Minibinder design against a Natrialbaceae universal stress protein

The target was a universal stress protein from Natrialbaceae.

Target sequence: MPDRVLVALDGSKQSENALAYAVDTFPDATLVCFHAIDPFDSDPEGADAEPLTESWLEGEHERADQLFDRALEAVGVDAERIERETSIGAPAESIVAYAEQEAIDGIVVGSYGRGEASHLKLGSVSEVVVRRAPVPVTVVR

Starting binder sequence: SEKYLDSEWEFIFPPETPDSVVLRFKENLREGLEKFIEILKRRGIIKGARFVLLIETEDGNKVVRLFLRQVPN

In silico complex, binder last:
């Protein structure tokens, strides 16, 4: 039985579906909701400040807080089940690094991410995480 | 809560991209990262960070690879 399960959130419906799945599937686990702040994201929602600046970082933290709030509300999960974590980095690499360095027993990701077309094939984040993660990965369609 | 600044990126340029453009991109990126690391240190978010920038050729493309690692607290 996994004790701590990382759920990757990027603001997409697919990531919210991944959270809902994790809530139902791991009722006794702590869910670590993880969001990567990527300074080199080519399509950051609502980002107006120059990347790698102080004002950019402040805006990204505000967007992350809103992203977490929206996801928890959409799924209807109690905040006490959830740990919120952010990282500065590329999403897939940040997820893998976090799982390598923290006590993570499983990872749950959506099959594709924000800005990616709905396809039968995996998105870039899920593909890398499946290949490189040090723990079991569940990809939620 | 912000925990980590550990990541890897690749920036892929077509084969016809002049080497000078790729090198300028790498130097601009280095300068931006150095400034950003100092911001994070001043705000007490990290103790420090190190990065490596490499230029490689992969499948005919010119690739800038960035490896960023946080110094443990």
């Amino acid at each position: 039985m996994p004790d701590r399960v990382l759920v990757a959130l990027d603001g997409s419906k697919q990531s919210e579906n991944a959270l809902a799945y994790a809530v139902d599937t791991f009722p006794d686990a702590t869910l670590v909701c993880f969001h990567a702040i990527d300074p080199f994201d080519s399509d950051p929602e609502g980002a107006d400040a120059e990347p790698l600046t102080e004002s950019w970082l402040e805006g990204e933290h505000e967007r992350a807080d809103q992203l977490f709030d929206r996801a928890l509300e959409a799924v209807g999960v109690d905040a006490e089940r959830i740990e919120r974590e952010t990282s500065i980095g590329a999403p897939a690499e940040s997820i893998v690094a976090y799982a390598e360095q923290e006590a993570i027993d499983g990872i749950v990701v959506g099959s594709y991410g924000r800005g990616e077309a709905s396809h039968l094939k995996l998105g870039s984040v899920s593909e890398v995480v499946v290949r490189r993660a040090p723990v079991p990965v569940t990809v939620v369609r | 809560s912000e925990k980590y600044l550990d990541s890897e990126w690749e920036f892929i340029f077509p084969p016809e991209t002049p080497d000078s453009v790729v090198l300028r991109f790498k130097e601009n990126l280095r300068e931006g990262l150095e400034k950003f690391i100092e911001i994070l240190k001043r705000r007490g978010i990290i103790k420090g960070a190190r990065f490596v920038l490499l230029i490689e050729t992969e499948d005919g493309n010119k690739v800038v690879r960035l490896f960023l690692r946080q110094v443990p607290n």

All structures and binding outcomes here were computed rather than measured.

Step 1. It would seem that Arg43Asn left predicted affinity for the target far lower. In the binder's helix, Arg43 had lain against target Glu54 and formed a salt bridge with it. The variant could not be placed reliably on the target, plausibly because asparagine is too short and lacks the charge to pair with that glutamate. The swap was dropped.

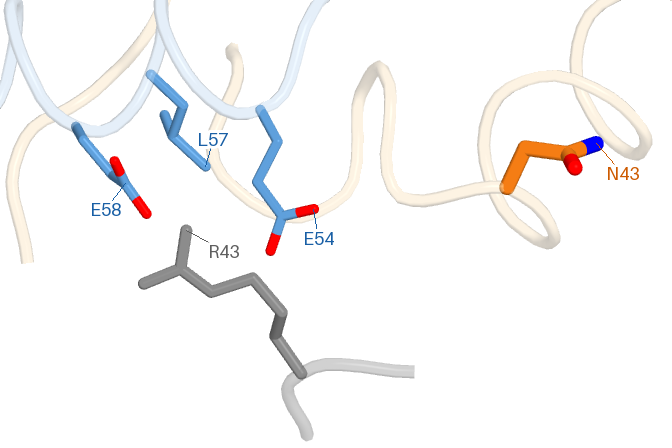
Arg43Asn overlaid on the parent's pose near target Glu54, Leu57 and Glu58, with the old side chain gray, the new one orange and target residues blue. Throughout, dashed lines are the polar contacts of just the one model drawn; the text follows the consensus of the predictions, so the two can differ.

Step 2. Phe36Tyr, compared with the parent sequence, was predicted to bind far more weakly. Binder Phe36, also in the helix, had nestled among target Leu52, Trp56, Leu57 and Ile88. Tyrosine yielded no trustworthy model of the complex and was not kept. This hydrophobic patch may have offered its hydroxyl neither room nor a hydrogen-bond partner.

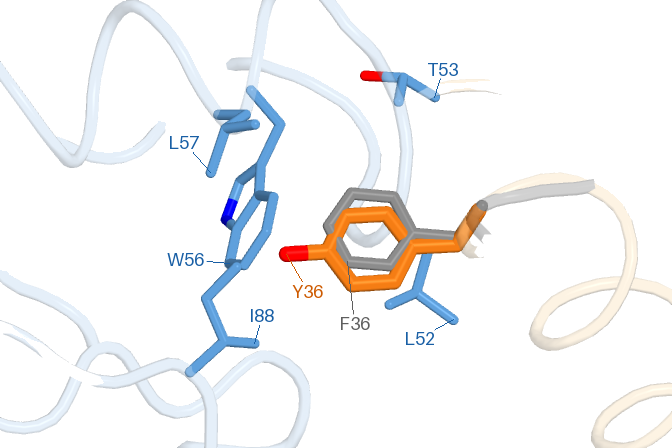
Phe36Tyr overlaid on the parent's pose beside target Leu52, Trp56, Leu57 and Ile88.

Step 3. When Lys35Arg was introduced, predicted binding improved. Neither side chain made lasting contact with the target from this helix position, so the gain had no direct explanation. Near the binder's N-terminus, Lys3 came to rest on target Gln101, and Tyr4 on His61 and Ser87. Hydrogen bonds from binder Glu2 to His61 and between the Lys3 and target Thr86 backbones disappeared. The variant became the parent sequence.

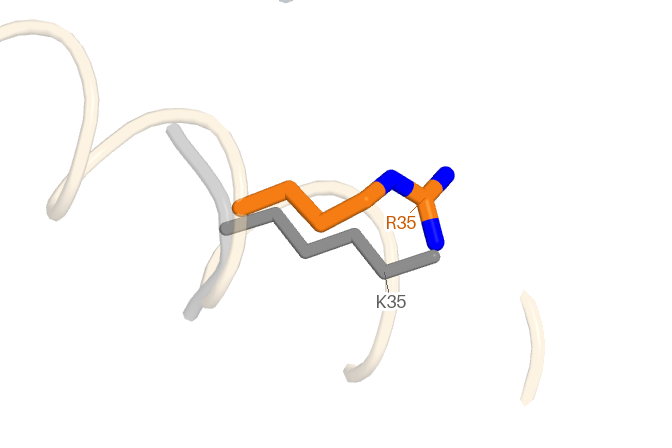
Lys35Arg, with no target residue close enough to draw.

Step 4. Leu23Glu appeared to lower predicted affinity and was discarded. This helix position had no consistent target contact before or after, but binder Lys3 lost its packing against target Gln101, and Tyr4 let go of His61. Replacing a hydrophobic side chain with a charged one may have unsettled the binder itself, though the contacts did not establish that.

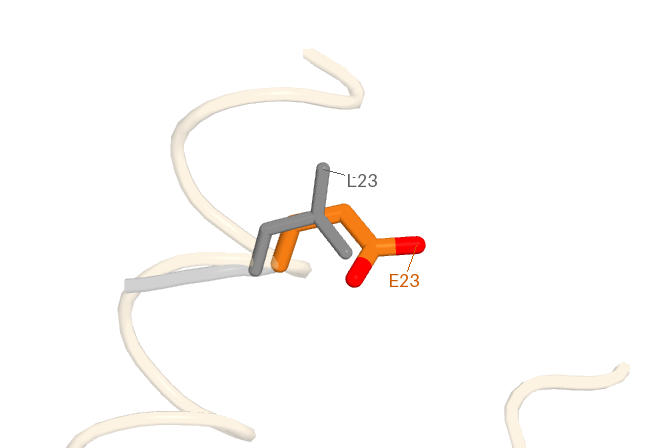
Leu23Glu, with no target residue within drawing range.

Step 5. Against the parent sequence, Gln70Met came out stronger in the prediction. Gln70, in the binder's third strand, had held no stable contact, whereas methionine reached target Ile88. Its flexible, nonpolar chain probably suited that hydrophobic surface better than an amide. Binder Leu5 also gained contact with target Ser94, and Leu33 with Phe40, while Tyr4 traded His61 and Ser87 for a backbone hydrogen bond to Gln101. The swap joined Arg35 in the parent sequence.

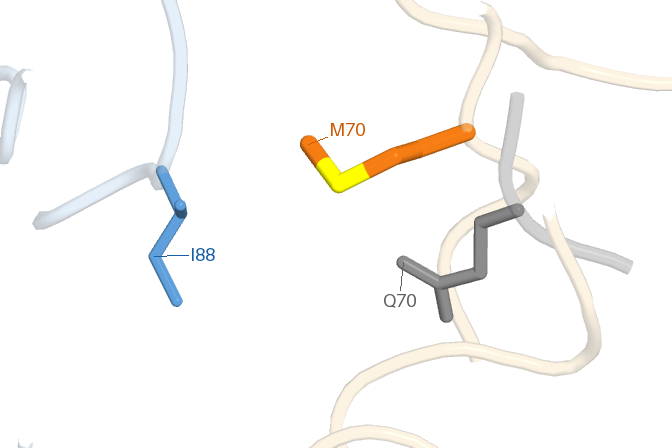
Gln70Met beside target Ile88.

Step 6. With Glu10Lys in place, modelled binding held roughly steady. Neither residue engaged the target from the binder's first strand, which may explain why reversing the charge mattered little. Binder Leu33 lost contact with target Leu52 at no clear cost. The parent sequence stayed as it was.

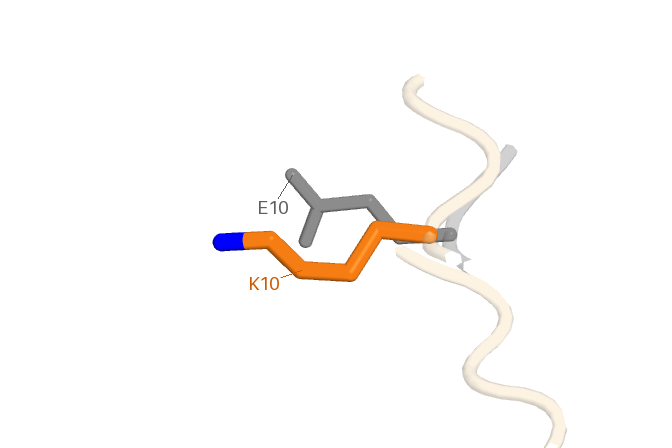
Glu10Lys, with no target residue near enough to show.

Step 7. It would seem that Trp9Leu left computed affinity far lower. From the first strand, binder Trp9 had hydrogen-bonded to target Asp38 and covered Pro39, Phe40, Gly89 and Ala90. The leucine variant had no dependable bound arrangement and was dropped. Leucine is hydrophobic too, but lacks the broad ring and NH donor that probably let tryptophan span these two target loops.

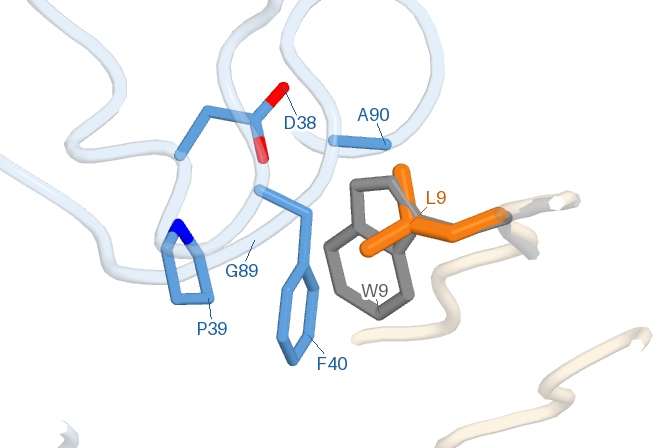
Trp9Leu overlaid on the parent's pose near target Asp38, Pro39, Phe40, Gly89 and Ala90.

Step 8. Trp9Thr was predicted to be far weaker than the parent sequence. Of tryptophan's partners, threonine retained only target Phe40. Binder Ser7 also lost its hydrogen bond to the backbone of target Ala90, and Leu29 its contact with Phe40, suggesting that the large ring had supported the surrounding interface. Trp9 stayed.

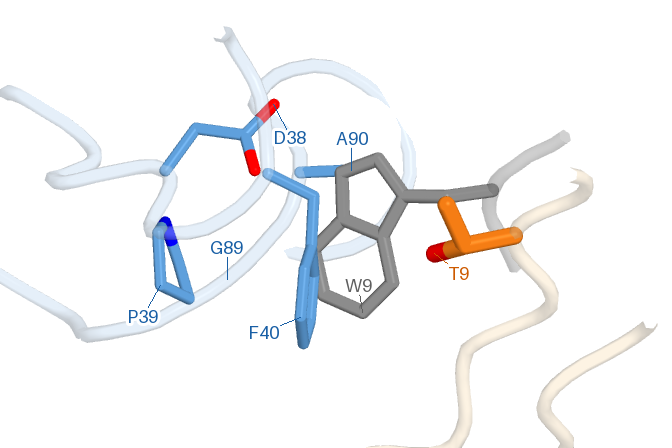
Trp9Thr facing target Asp38, Pro39, Phe40, Gly89 and Ala90.

Step 9. When Leu29Ile was introduced, predicted binding declined. Both residues touched target Phe40 from the helix, but the binder shifted position. Its Ser1 gained hydrogen bonds with target Arg84, Glu85 and Thr86, while Lys3 and Tyr4 lost their contacts with Gln101, and Ser7 its bond to Ala90. Isoleucine branches closer to the backbone, which may have altered the fit. Leu29 was retained.

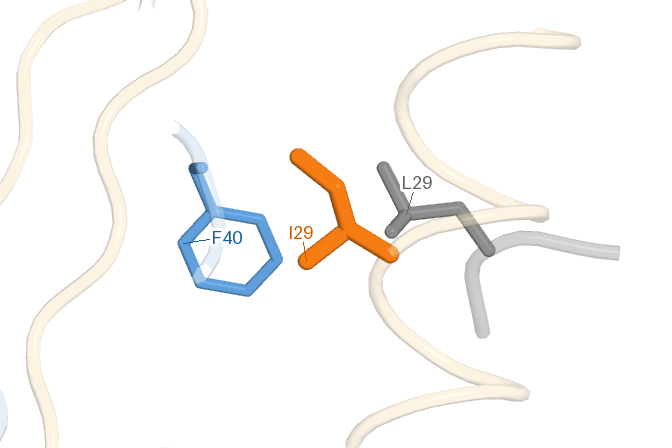
Leu29Ile beside target Phe40.

Step 10. Leu5Tyr seemed to leave predicted affinity about where it was. In the binder's first strand, leucine had rested on target Glu93 and Ser94. Tyrosine instead met Ala97 and Tyr98 farther along the same target helix, apparently an even trade. The swap was not carried forward.

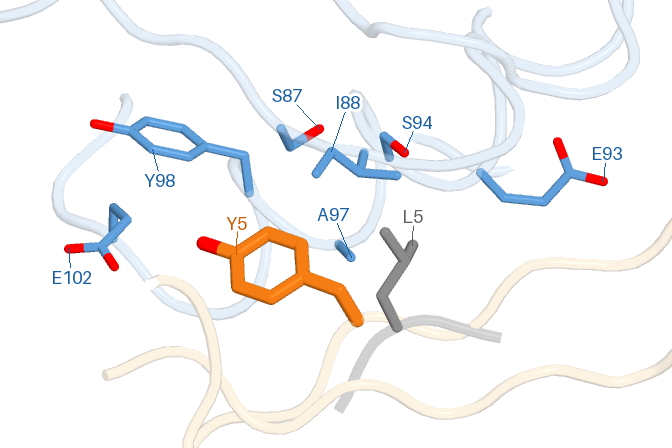
Leu5Tyr near target Glu93, Ser94, Ala97 and Tyr98.

Step 11. Relative to the parent sequence, Ser7Met was computed to bind more weakly. Binder Ser7, in the first strand, had touched target Ala90 and hydrogen-bonded to its backbone. Methionine contacted Gly89, Ala90 and Glu93 but could not make that bond. Binder Tyr4 also lost its bond to target Gln101, and Met70 its contact with Ile88. A small hydroxyl side chain apparently fitted better than added bulk, and serine stayed.

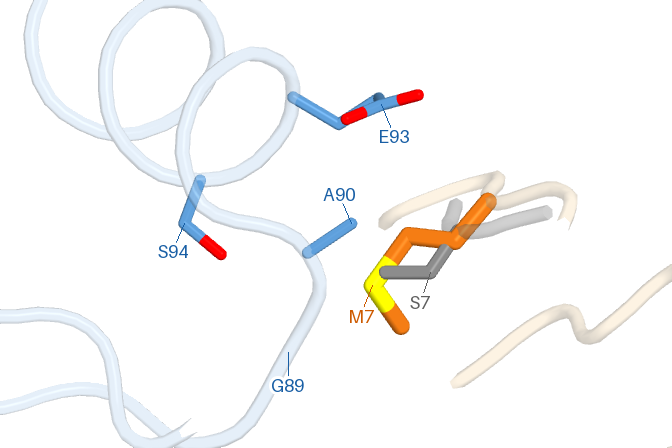
Ser7Met near target Gly89, Ala90, Glu93 and Ser94.

Step 12. On introducing Arg24Ala, predicted binding held about level. Neither side chain had a persistent target contact from this helix position, so the arginine seemed to contribute little to the interface. The parent sequence was unchanged.

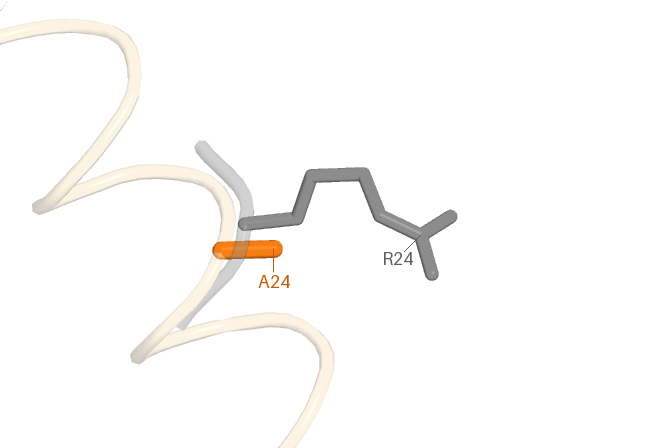
Arg24Ala, with no target residue close enough to appear.

Step 13. It would seem that Asp6Tyr left modelled affinity lower. In the first strand, binder Asp6 had only grazed target Glu93, and tyrosine merely brushed Glu93 and Ser94. Binder Ser7 gained contact with target Gly89, while Leu5 lost Ser94. The ring found little to rest on, but these small changes did not clearly explain the decline. The swap was dropped.

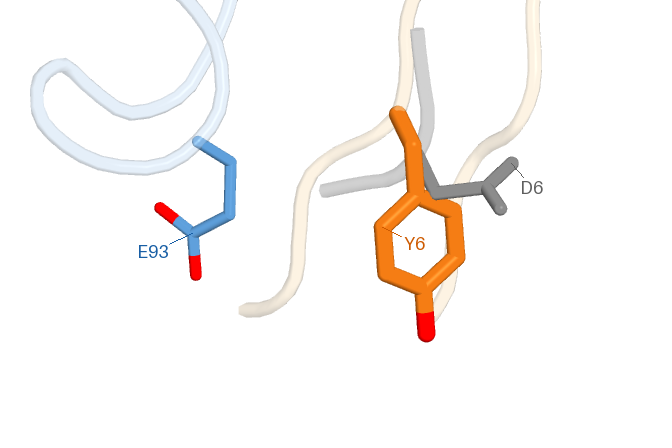
Asp6Tyr near target Glu93.

Step 14. Phe36Gln, set against the parent sequence, was far weaker in the prediction. Where binder Phe36 had contacted target Leu52, Trp56, Leu57 and Ile88, glutamine left the binder without a credible placement and was discarded. Together with the tyrosine result, this suggested that the patch favored a wholly nonpolar side chain.

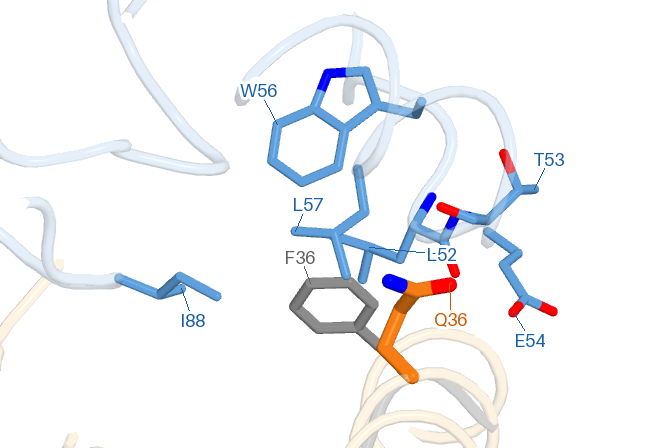
Phe36Gln overlaid on the parent's pose near target Leu52, Trp56, Leu57 and Ile88.

Step 15. When Lys3Asp was introduced, computed binding stayed much the same. From the binder's N-terminal loop, Lys3 had leaned on target Gln101, hydrogen-bonded to its backbone and formed a salt bridge with Glu102. Aspartate kept only the packing against Gln101, so those polar links, on a probably mobile end, seemed to add little. The swap was not adopted.

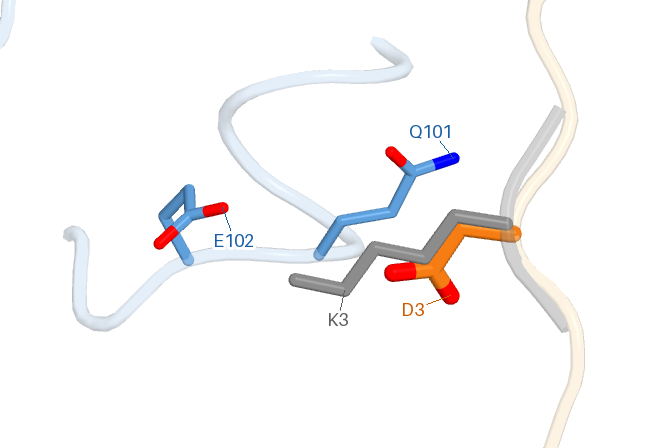
Lys3Asp beside target Gln101 and Glu102.

Step 16. Trp9Asn appeared to leave predicted affinity far lower. Asparagine can donate hydrogen bonds, yet it lost tryptophan's bond to target Asp38 and touched only Phe40. Binder Leu5, Ser7 and Leu29 also lost links to target Ser94, Ala90 and Phe40, respectively. As with leucine and threonine, the side chain was probably too small to replace the ring, and Trp9 remained.

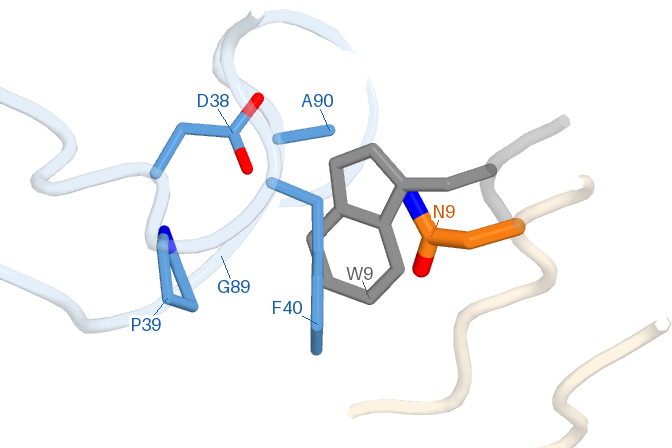
Trp9Asn facing target Asp38, Pro39, Phe40, Gly89 and Ala90.

The best design carried Lys35Arg and Gln70Met. It had a confidently modelled interface and was predicted to bind far better than the starting binder.

Final binder sequence: SEKYLDSEWEFIFPPETPDSVVLRFKENLREGLERFIEILKRRGIIKGARFVLLIETEDGNKVVRLFLRMVPN

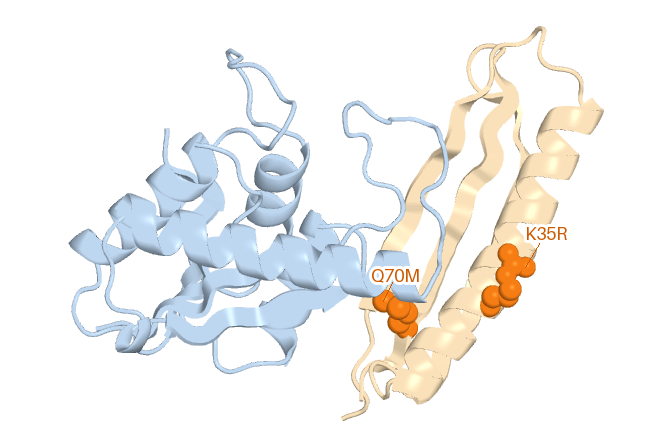
The final complex, with the target pale blue, the binder pale orange and the side chains that differ from the start as orange spheres.

The predictions favored three anchors on the binder: tryptophan at 9, across target Asp38, Pro39, Phe40, Gly89 and Ala90; phenylalanine at 36, against Leu52, Trp56, Leu57 and Ile88; and a long, positive arginine at 43, which paired with Glu54 and Glu58 in the final model. Around these, they preferred a small hydrogen-bonding serine at 7 by target Ala90, a nonpolar methionine at 70 against Ile88, and leucine at 29 against Phe40. Binder Phe11, Leu33 and Leu66 also covered Phe40 but were not varied. Arginine at 35 helped for unclear reasons, and positions 3, 5, 10 and 24 each tolerated the one swap tried.

The changes to avoid, by these predictions, were smaller side chains at 9, polar groups at 36, a short neutral residue at 43, bulk at 6 or 7, isoleucine at 29 and glutamate at 23.